# Side-chain recognition between an antibody Fv and a carrier domain protein

The target was a carrier domain-containing protein, possibly represented here by a single domain. Its site combined helical surfaces with a loop and offered acidic side chains, hydrophobic patches and an arginine.

Target sequence: MTAGTEARSALRGRVAELVSGATDGELTGTELLADGGSLTALGVTSLAFLRLIDTVEEEFGIILDLDGPFRFLDDLDGLVDHIAELTGDGEDHG

Starting antibody Fv: VH: QVQLVQSGAEVKKPGASVKVSCKASGYNVTDFAIHWVRQAPGQGLEWMGRIGRHDRDRKYAPRLQDRVTMTRDTSTSTVYMELSSLRSEDTAVYYCARQGVFEGFGLAYWGQGTTVTVSS VL: DVVMTQSPLSLPVTLGQPASISCKSSQSLVDSYGYSYLNWFQQRPGQSPRRLIYEASNRDSGVPDRFSGSGSGTDFTLKISRVEAEDVGVYYCMQNFESPHTFGQGTRLEIK

Computed backbone of the complex, before any changes:
């Protein structure tokens, strides 16, 4: 496992924890990491999604654009990849 | 419930500026972009721009970018659109609109519109 | 900018008959997850626009099921299965795939 793969795996784990917190623990990090895929399909509500977006922006110091194509943010790995693109790697054109 | 309530009709002379307000309720005004769309009499809809979730996140239609400014006052839950150097072709109904969430991301919630008349 | 082209621009329809409105975009509106960022709005005379359809085919809450949207990529259609008197108005497609968001020219639906 390369350093880049380990960093992404750690990020994925952290994002899954943030998703779990946004649902007040109704979804666990373990369930999210095992199943992945659509947050909506896993039961994340619009309110929980807004909490998640706020938490992600604060945690990673980024702005998530909700006025363009952002349905990929409903996907755990899509969200993880987007965060990685915007943090550090975004300046180098990930 | 989400509501967008706009300021009243305005009559302006060419060369003046107009500032239209859009008061949001039923949600936190910093959670979503507010877009502005205008419609000249008998014409279609023209997107003017939007102010994003953060005050510095602004995008304006290229045709209007030199004359339009959008701002937000979070203490009053109000977004403003200001259009300067008014011309007769700026006579229109001006709408604010907000995107939805998972029930639809296109302009789901619309204000009632503000008529701005520019006449000499 | 994405150019949205509607046809027809004027659509006289007999009450109870179907209506169909086409919207074409100058580029694909589909993301890598298969979502189409195409919306349909209705503007009744003297009123604000009202969204009918989001993501090409999803009806908004409270929109009658006689309205349906279809299409993907660059070609989209709004259908009204049985036109009623309250359907009179102008119908717009709009893309929210990229900024600036852009509207079609509008289709004026009238009862003949």
């Amino acid at each position: 496992m390369t350093a880049g793969t380990e960093a992404r795996s750690a990020l994925r784990g952290r994002v899954a924890e943030l998703v779990s917190g946004a649902t007040d623990g109704e979804l666990t990090g373990t369930e999210l990491l095992a199943d992945g895929g659509s947050l909506t399909a896993l039961g994340v509500t619009s309110l929980a999604f807004l909490r998640l977006i706020d938490t992600v922006e604060e945690e990673f110091g980024i702005i998530l654009d909700l006025d363009g194509p952002f349905r990929f943010l409903d996907d755990l790995d899509g969200l993880v990849d987007h965060i990685a693109e915007l943090t550090g790697d975004g300046e180098d054109h990930g | 419930q989400v509501q967008l309530v706009q300021s009243g009709a305005e009559v302006k002379k060419p060369g003046a500026s107009v500032k239209v307000s859009c008061k949001a309720s039923g949600y936190n005004v910093t959670d979503f972009a507010i877009h502005w769309v205008r419609q000249a009499p008998g014409q279609g809809l023209e997107w003017m721009g939007r102010i994003g979730r953060h005050d510095r996140d602004r995008k304006y239609a290229p045709r209007l970018q030199d004359r339009v400014t959008m701002t937000r006052d979070t203490s009053t839950s109000t977004v403003y659109m200001e259009l300067s150097s008014l011309r007769s072709e700026d006579t229109a109904v001006y709408y604010c609109a907000r995107q939805g969430v998972f029930e639809g991301f296109g302009l789901a919630y619309w204000g009632q519109g503000t008529t701005v008349t520019v006449s000499s | 900018d994405v150019v949205m082209t509607q046809s027809p621009l004027s659509l006289p329809v007999t009450l109870g008959q179907p209506a169909s409105i086409s919207c074409k975009s100058s580029q694909s509106l589909v993301d890598s997850y298969g979502y189409s960022y195409l919306n349909w709005f209705q503007q009744r005379p003297g009123q604000s626009p009202r969204r009918l359809i989001y993501e090409a085919s999803n009806r908004d809450s409270g929109v009658p099921d006689r309205f349906s949207g279809s299409g993907s990529g660059t070609d989209f259609t709004l259908k009204i299965s049985r036109v009623e008197a309250e359907d009179v108005g102008v119908y717009y497609c709009m893309q929210n795939f990229e900024s600036p968001h852009t509207f079609g020219q509008g289709t004026r639906l009238e009862i003949k």

Binder residues carry the prefix H: (heavy chain) or L: (light chain), and target residues have none. Numbering is sequential along each chain and follows no antibody scheme. All structures were predicted, and every outcome came from comparing modelled interfaces, with nothing measured.

In the starting model, CDR-H2 formed salt bridges with Asp54 and Glu57 on a helix and with Asp65 and Asp67 in the loop. CDR-H3 lay against Ser46, Phe49, Phe70 and Asp74, while the light chain covered Pro69, Arg71, Phe72 and Asp75.

## Round 1: H:V101I

With H:V101I, the binder was predicted to grip the target better. In CDR-H3, H:Val101 had rested against Ser46 and Phe49, whereas isoleucine, one carbon larger, met Leu50. Elsewhere, H:His54 gained a hydrogen bond to Glu57, H:Arg56 reached Ile63 and L:Tyr33 reached Arg71, although L:Tyr37 lost its hydrogen bond to the Arg71 backbone. The benefit may have come from a better hydrophobic fit, these wider adjustments, or both. The variant became the incumbent, the design on which further substitutions were made.

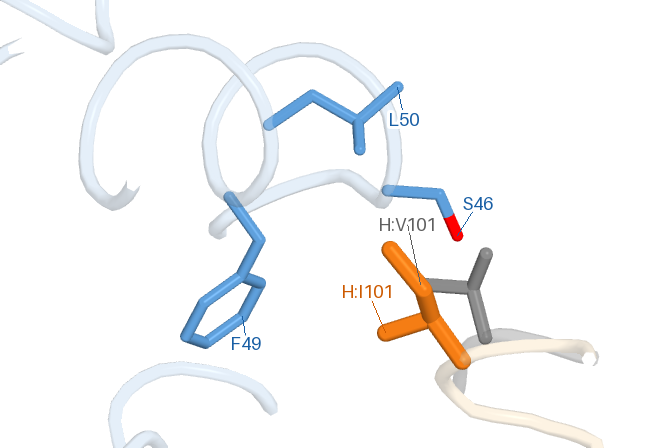
H:V101I beside Ser46, Phe49 and Leu50, with the old side chain gray, the new one orange and target residues blue. Dashes in these pictures mark polar contacts in a single prediction; some don't hold up in repeat predictions, and the text doesn't count them.

## Round 2: H:R53H

The substitution H:R53H was classified as affinity-reducing in the prediction. H:Arg53 in CDR-H2 had lain against Ile53 and formed salt bridges with Asp54 and Glu57. Histidine, shorter and mostly uncharged, offered only a hydrogen bond to Glu57. Lost charge pairing probably explained the decline, although contacts also shifted at H:Asp31 and L:Tyr37. The incumbent was retained.

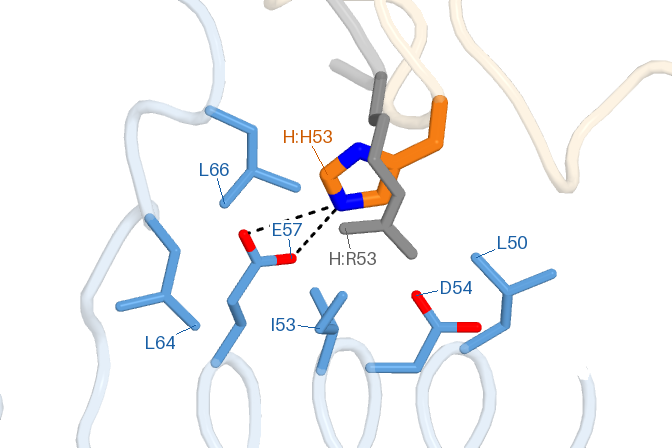
H:R53H with target residues including Ile53, Asp54 and Glu57.

## Round 3: H:R53K

With H:R53K, the modelled complex seemed about as tightly bound as the incumbent. Lysine preserved the contact with Ile53 and the salt bridge to Asp54, but not the bridge to Glu57. Set beside the histidine result, this suggested that a long, positive side chain reaching Asp54 mattered more than arginine itself. The incumbent kept H:Arg53.

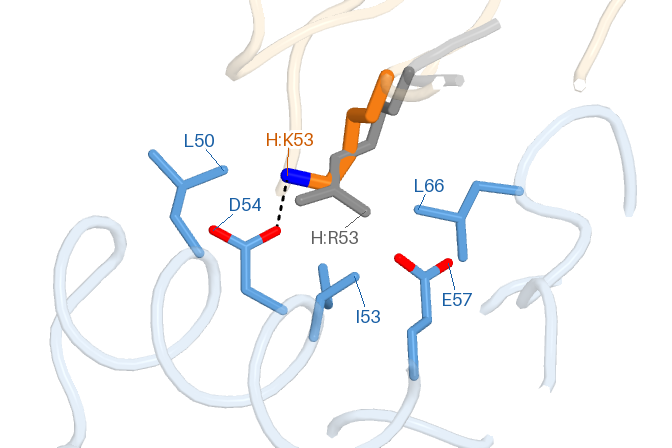
H:R53K with Leu50, Ile53, Asp54, Glu57 and Leu66.

## Round 4: L:E55Q

With L:E55Q, the binder was predicted to grip the target far worse. L:Glu55 in CDR-L2 had formed a salt bridge with Arg71, and glutamine has nearly the same shape without the charge. The variant could not be placed reliably on the target, which suggested that this ion pair helped anchor the light chain. The substitution was dropped.

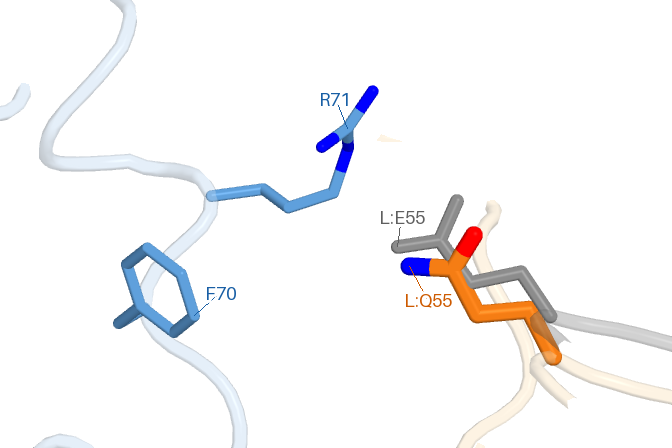
L:E55Q beside Phe70 and Arg71.

## Round 5: H:F102D

The computed classification of H:F102D was affinity-neutral. The ring of H:Phe102 in CDR-H3 had covered Thr40, Ser46 and Phe49. Aspartate instead touched Ser46 and hydrogen-bonded to it, while H:Arg50 gained a salt bridge with Asp65. These polar gains may have offset the lost packing, or the ring may have contributed little. The incumbent kept its phenylalanine.

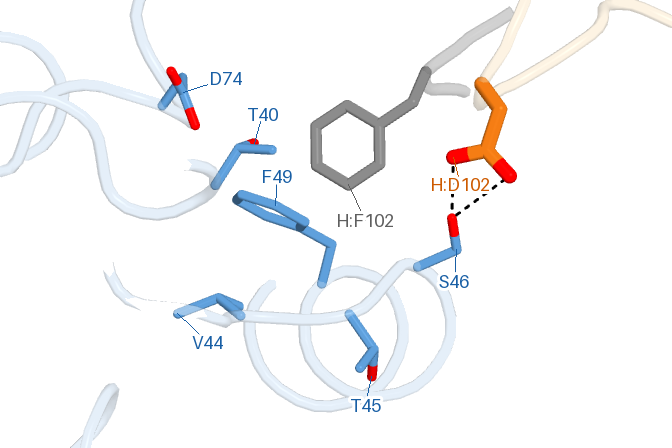
H:F102D with target residues including Thr40, Ser46 and Phe49.

## Round 6: H:F32W + H:R53T + H:R56G

With H:F32W + H:R53T + H:R56G, the predicted complex seemed far more loosely bound. H:Phe32 in CDR-H1 had contacted Leu50, while in CDR-H2, H:Arg53 had paired with Asp54 and Glu57 and H:Arg56 had leaned on Ile63. No dependable binding geometry emerged. Removing positive charge opposite an acidic surface was a plausible cause, but could not be separated from the added bulk of tryptophan. The incumbent stood.

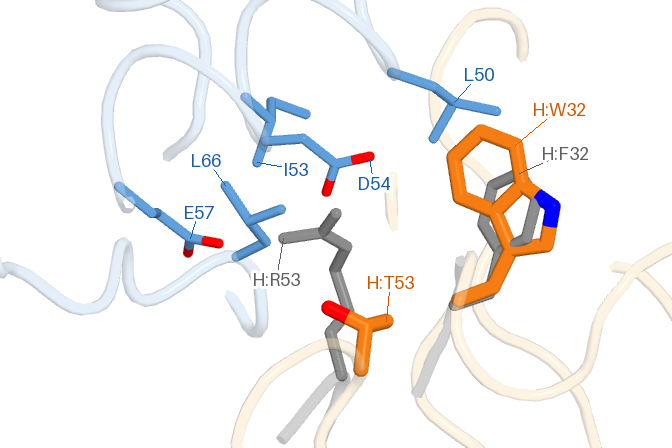
H:R53T and H:F32W, laid onto the earlier design's pose, with Leu50, Ile53, Asp54, Glu57 and Leu66.

## Round 7: H:D31Y

With H:D31Y, the binder was expected to grip the target far worse. H:Asp31 in CDR-H1 had touched Leu50 and sat near the like charge of Asp54. Tyrosine removed that apparent repulsion, yet the binder's position became uncertain. The large ring may have fitted poorly, but the contacts did not establish a cause. Aspartate was retained.

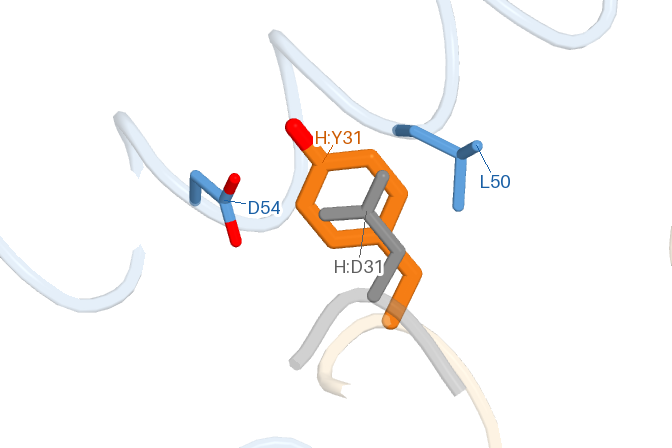
H:D31Y beside Leu50 and Asp54.

## Round 8: H:H54L + H:F102G + L:F97L

The combination H:H54L + H:F102G + L:F97L was predicted to be strongly affinity-reducing. H:His54 had hydrogen-bonded to Glu57 and touched Ile63, H:Phe102 had covered the patch around Phe49, and L:Phe97 in CDR-L3 had rested on Pro69. The substitutions removed all three rings and put a flexible glycine into CDR-H3. With no trustworthy model of the complex, the loss could not be assigned to any one of them, and none was kept.

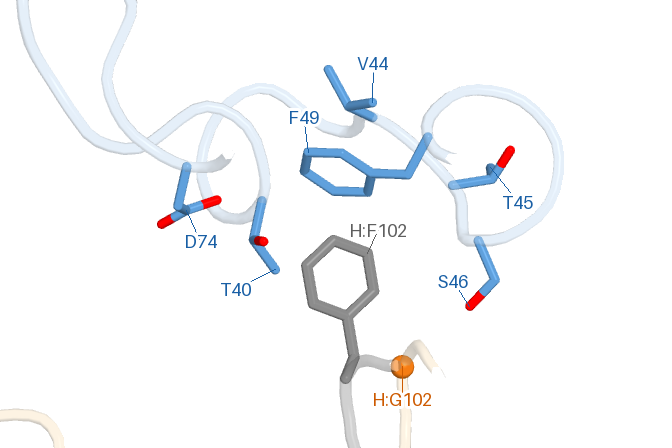
H:F102G with target residues including Thr40, Ser46, Phe49 and Asp74.

## Round 9: L:Y33F

With L:Y33F, the modelled complex seemed more loosely bound. L:Tyr33 in CDR-L1 had contacted Arg71, Phe72 and Asp75, hydrogen-bonding to the last. Phenylalanine, which lacks the hydroxyl, stayed against Phe72 and Asp75 but lost the bond and the Arg71 contact. L:Tyr37 regained its bond to the Arg71 backbone, apparently without making up for the missing hydroxyl. The incumbent was unchanged.

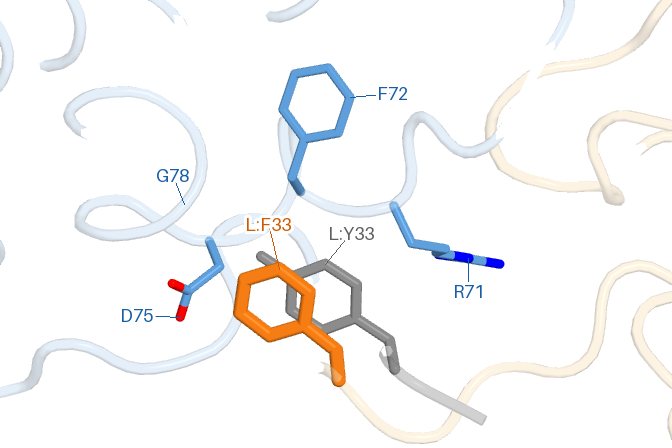
L:Y33F with Arg71, Phe72, Asp75 and Gly78.

## Round 10: H:F102L + L:F97L + L:H101Y

With H:F102L + L:F97L + L:H101Y, the binder's computed grip on the target was far worse. H:Leu102 kept Ser46 and Phe49 as partners and exchanged Thr40 for Thr45. In CDR-L3, L:Leu97 still met Pro69, and L:Tyr101 added a hydrogen bond to the backbone of Asp67, a residue the histidine had already touched. However, L:Tyr33 lost its bond to Asp75 and L:Tyr37 left Gly68. These modest changes did not fully explain so large a decline. L:F97L was shared with round 8, but was never tested alone. The incumbent stood.

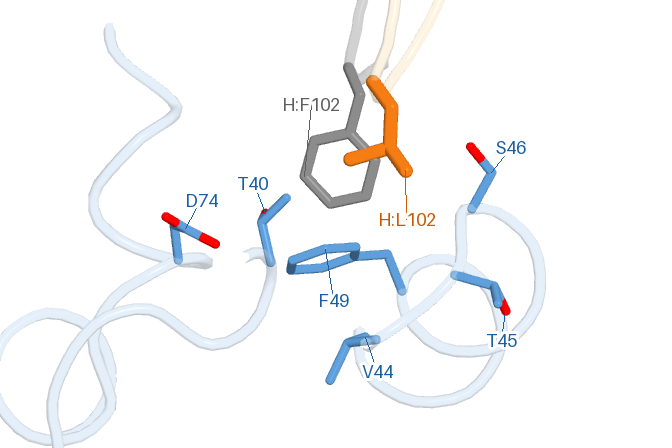
H:F102L with target residues including Thr40, Thr45, Ser46 and Phe49.

## Round 11: H:Q99G

The prediction classified H:Q99G as affinity-enhancing. H:Gln99 in CDR-H3 had hydrogen-bonded to the Leu66 backbone, whereas glycine made no persistent contact. The gains lay elsewhere: H:His35 now touched and hydrogen-bonded to Asp67, and H:Arg50 formed a salt bridge with Asp65. H:Asp31 was also no longer close to Asp54, although H:Lys59 lost a bridge to Asp67. Removing the side chain may have let the acidic loop settle better against the heavy chain. This variant became the incumbent.

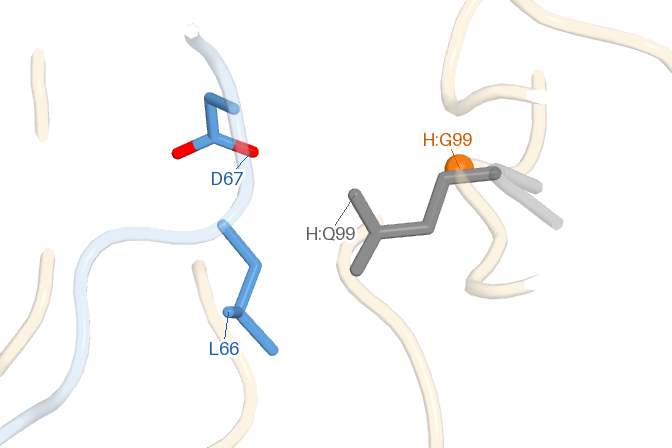
H:Q99G beside Leu66 and Asp67.

## Round 12: L:Y35T

With L:Y35T, the predicted complex seemed about as tightly bound as before. L:Tyr35 in CDR-L1 had lain against Arg71, and the smaller threonine maintained that contact, so an aromatic ring appeared unnecessary here. The substitution was not carried forward.

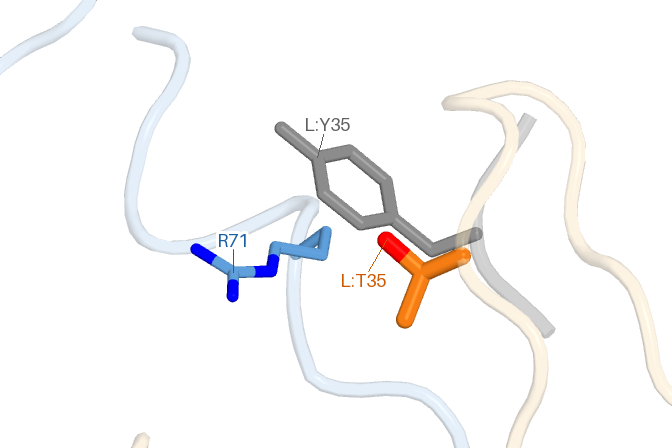
L:Y35T beside Arg71.

## Round 13: L:F97R

With L:F97R, the binder was predicted to grip the target far worse. L:Phe97 had rested on Pro69, a favorable type of pairing between an aromatic ring and proline. Arginine only grazed Gly68 and Pro69, and L:Tyr33 lost its hydrogen bond to Asp75. A flexible, charged side chain was probably a poor match for this nonpolar spot. The incumbent was retained.

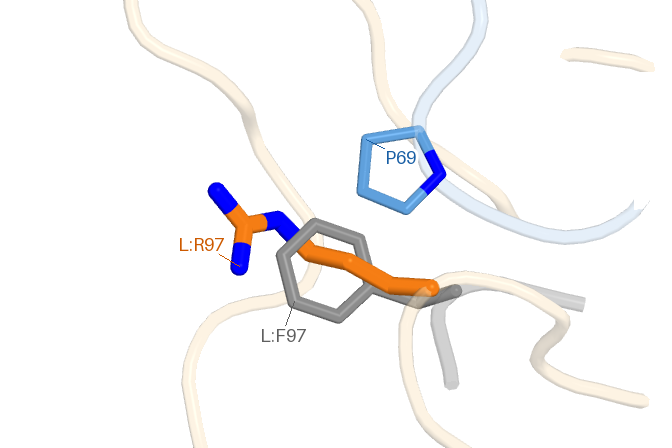
L:F97R beside Pro69.

## Round 14: H:A33S + H:F105Y + L:H101Q

The set H:A33S + H:F105Y + L:H101Q was computed to be affinity-enhancing. In CDR-H1, H:Ala33 had scarcely reached Asp67, whereas serine hydrogen-bonded to it. In CDR-H3, H:Tyr105 kept the phenylalanine's contact with Phe70, extended to Asp67 and Gly68, and hydrogen-bonded to their backbone. L:Gln101 preserved the histidine's bond to the Asp67 backbone, although this position and H:Arg50 both lost packing against that residue. The new hydroxyls plausibly satisfied polar groups on the loop, but no substitution could be credited alone. All three entered the incumbent.

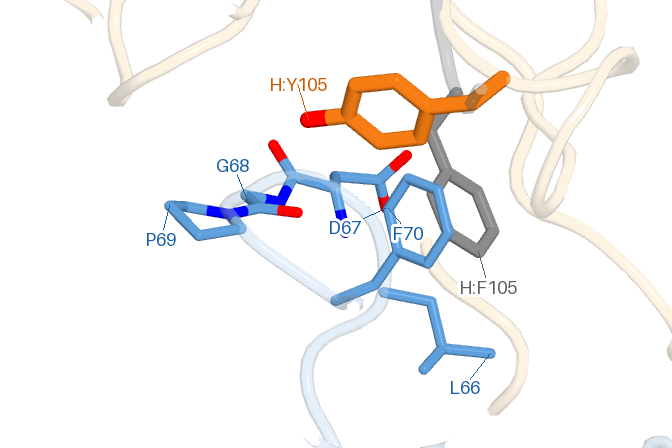
H:F105Y with Leu66, Asp67, Gly68, Pro69 and Phe70.

## Round 15: H:R53Y + L:Y35S + L:N96V

With H:R53Y + L:Y35S + L:N96V, the modelled complex seemed far more loosely bound. H:Arg53 had paired with Asp54 and Glu57, L:Tyr35 had contacted Arg71, and L:Asn96 in CDR-L3 had brushed Asp67 and Gly68. The variant's placement was too uncertain for new contacts to be read. Lost charge at H:Arg53 would fit the earlier rounds, although the light-chain substitutions may also have contributed. None was kept.

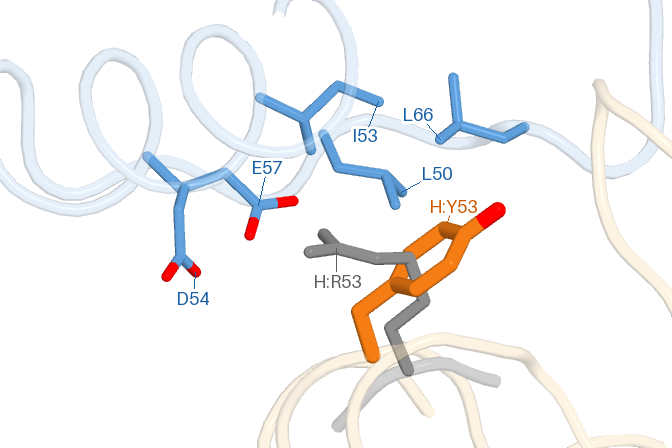
H:R53Y with Leu50, Ile53, Asp54, Glu57 and Leu66.

## The resulting design and the site's preferences

The best design was the incumbent from round 14, carrying H:A33S + H:Q99G + H:V101I + H:F105Y + L:H101Q. It was predicted to bind far better than the start, and its interface was modelled with confidence.

Final sequences: VH: QVQLVQSGAEVKKPGASVKVSCKASGYNVTDFSIHWVRQAPGQGLEWMGRIGRHDRDRKYAPRLQDRVTMTRDTSTSTVYMELSSLRSEDTAVYYCARGGIFEGYGLAYWGQGTTVTVSS VL: DVVMTQSPLSLPVTLGQPASISCKSSQSLVDSYGYSYLNWFQQRPGQSPRRLIYEASNRDSGVPDRFSGSGSGTDFTLKISRVEAEDVGVYYCMQNFESPQTFGQGTRLEIK

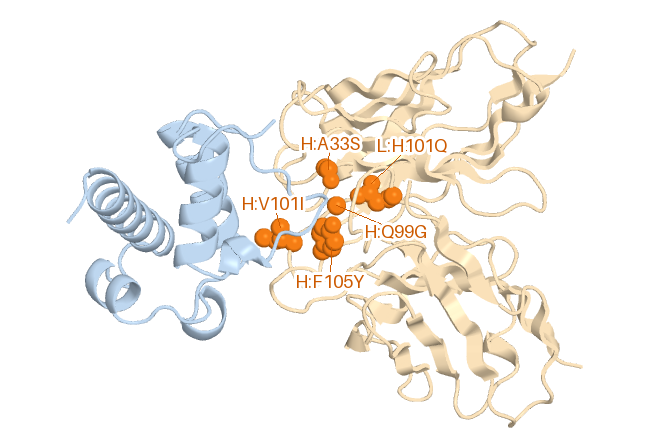
The whole final complex, with the target pale blue, the binder pale orange and side chains that differ from the start as orange spheres.

On the helical surfaces, the predictions favored complementary charge: arginine or lysine at H:53 facing Asp54, and glutamate at L:55 facing Arg71. They also preferred tyrosine at L:33, with a hydroxyl for Asp75.

Along the loop, they favored hydrogen-bonding partners around Asp67 and Gly68, supplied jointly by H:Ser33, H:His35, H:Tyr105 and L:Gln101, with H:Arg50 and H:Lys59 pairing with the loop's acids. Glycine at H:99 apparently left room for this arrangement. Hydrophobic contact was served by phenylalanine at L:97 against Pro69 and isoleucine at H:101, which finally lay against Leu66. H:102 and L:35 were more permissive, accepting aspartate and threonine respectively.

The predictions argued against neutralizing H:53 or L:55, removing the hydroxyl at L:33, placing arginine opposite Pro69, or introducing a bulky tyrosine at H:31.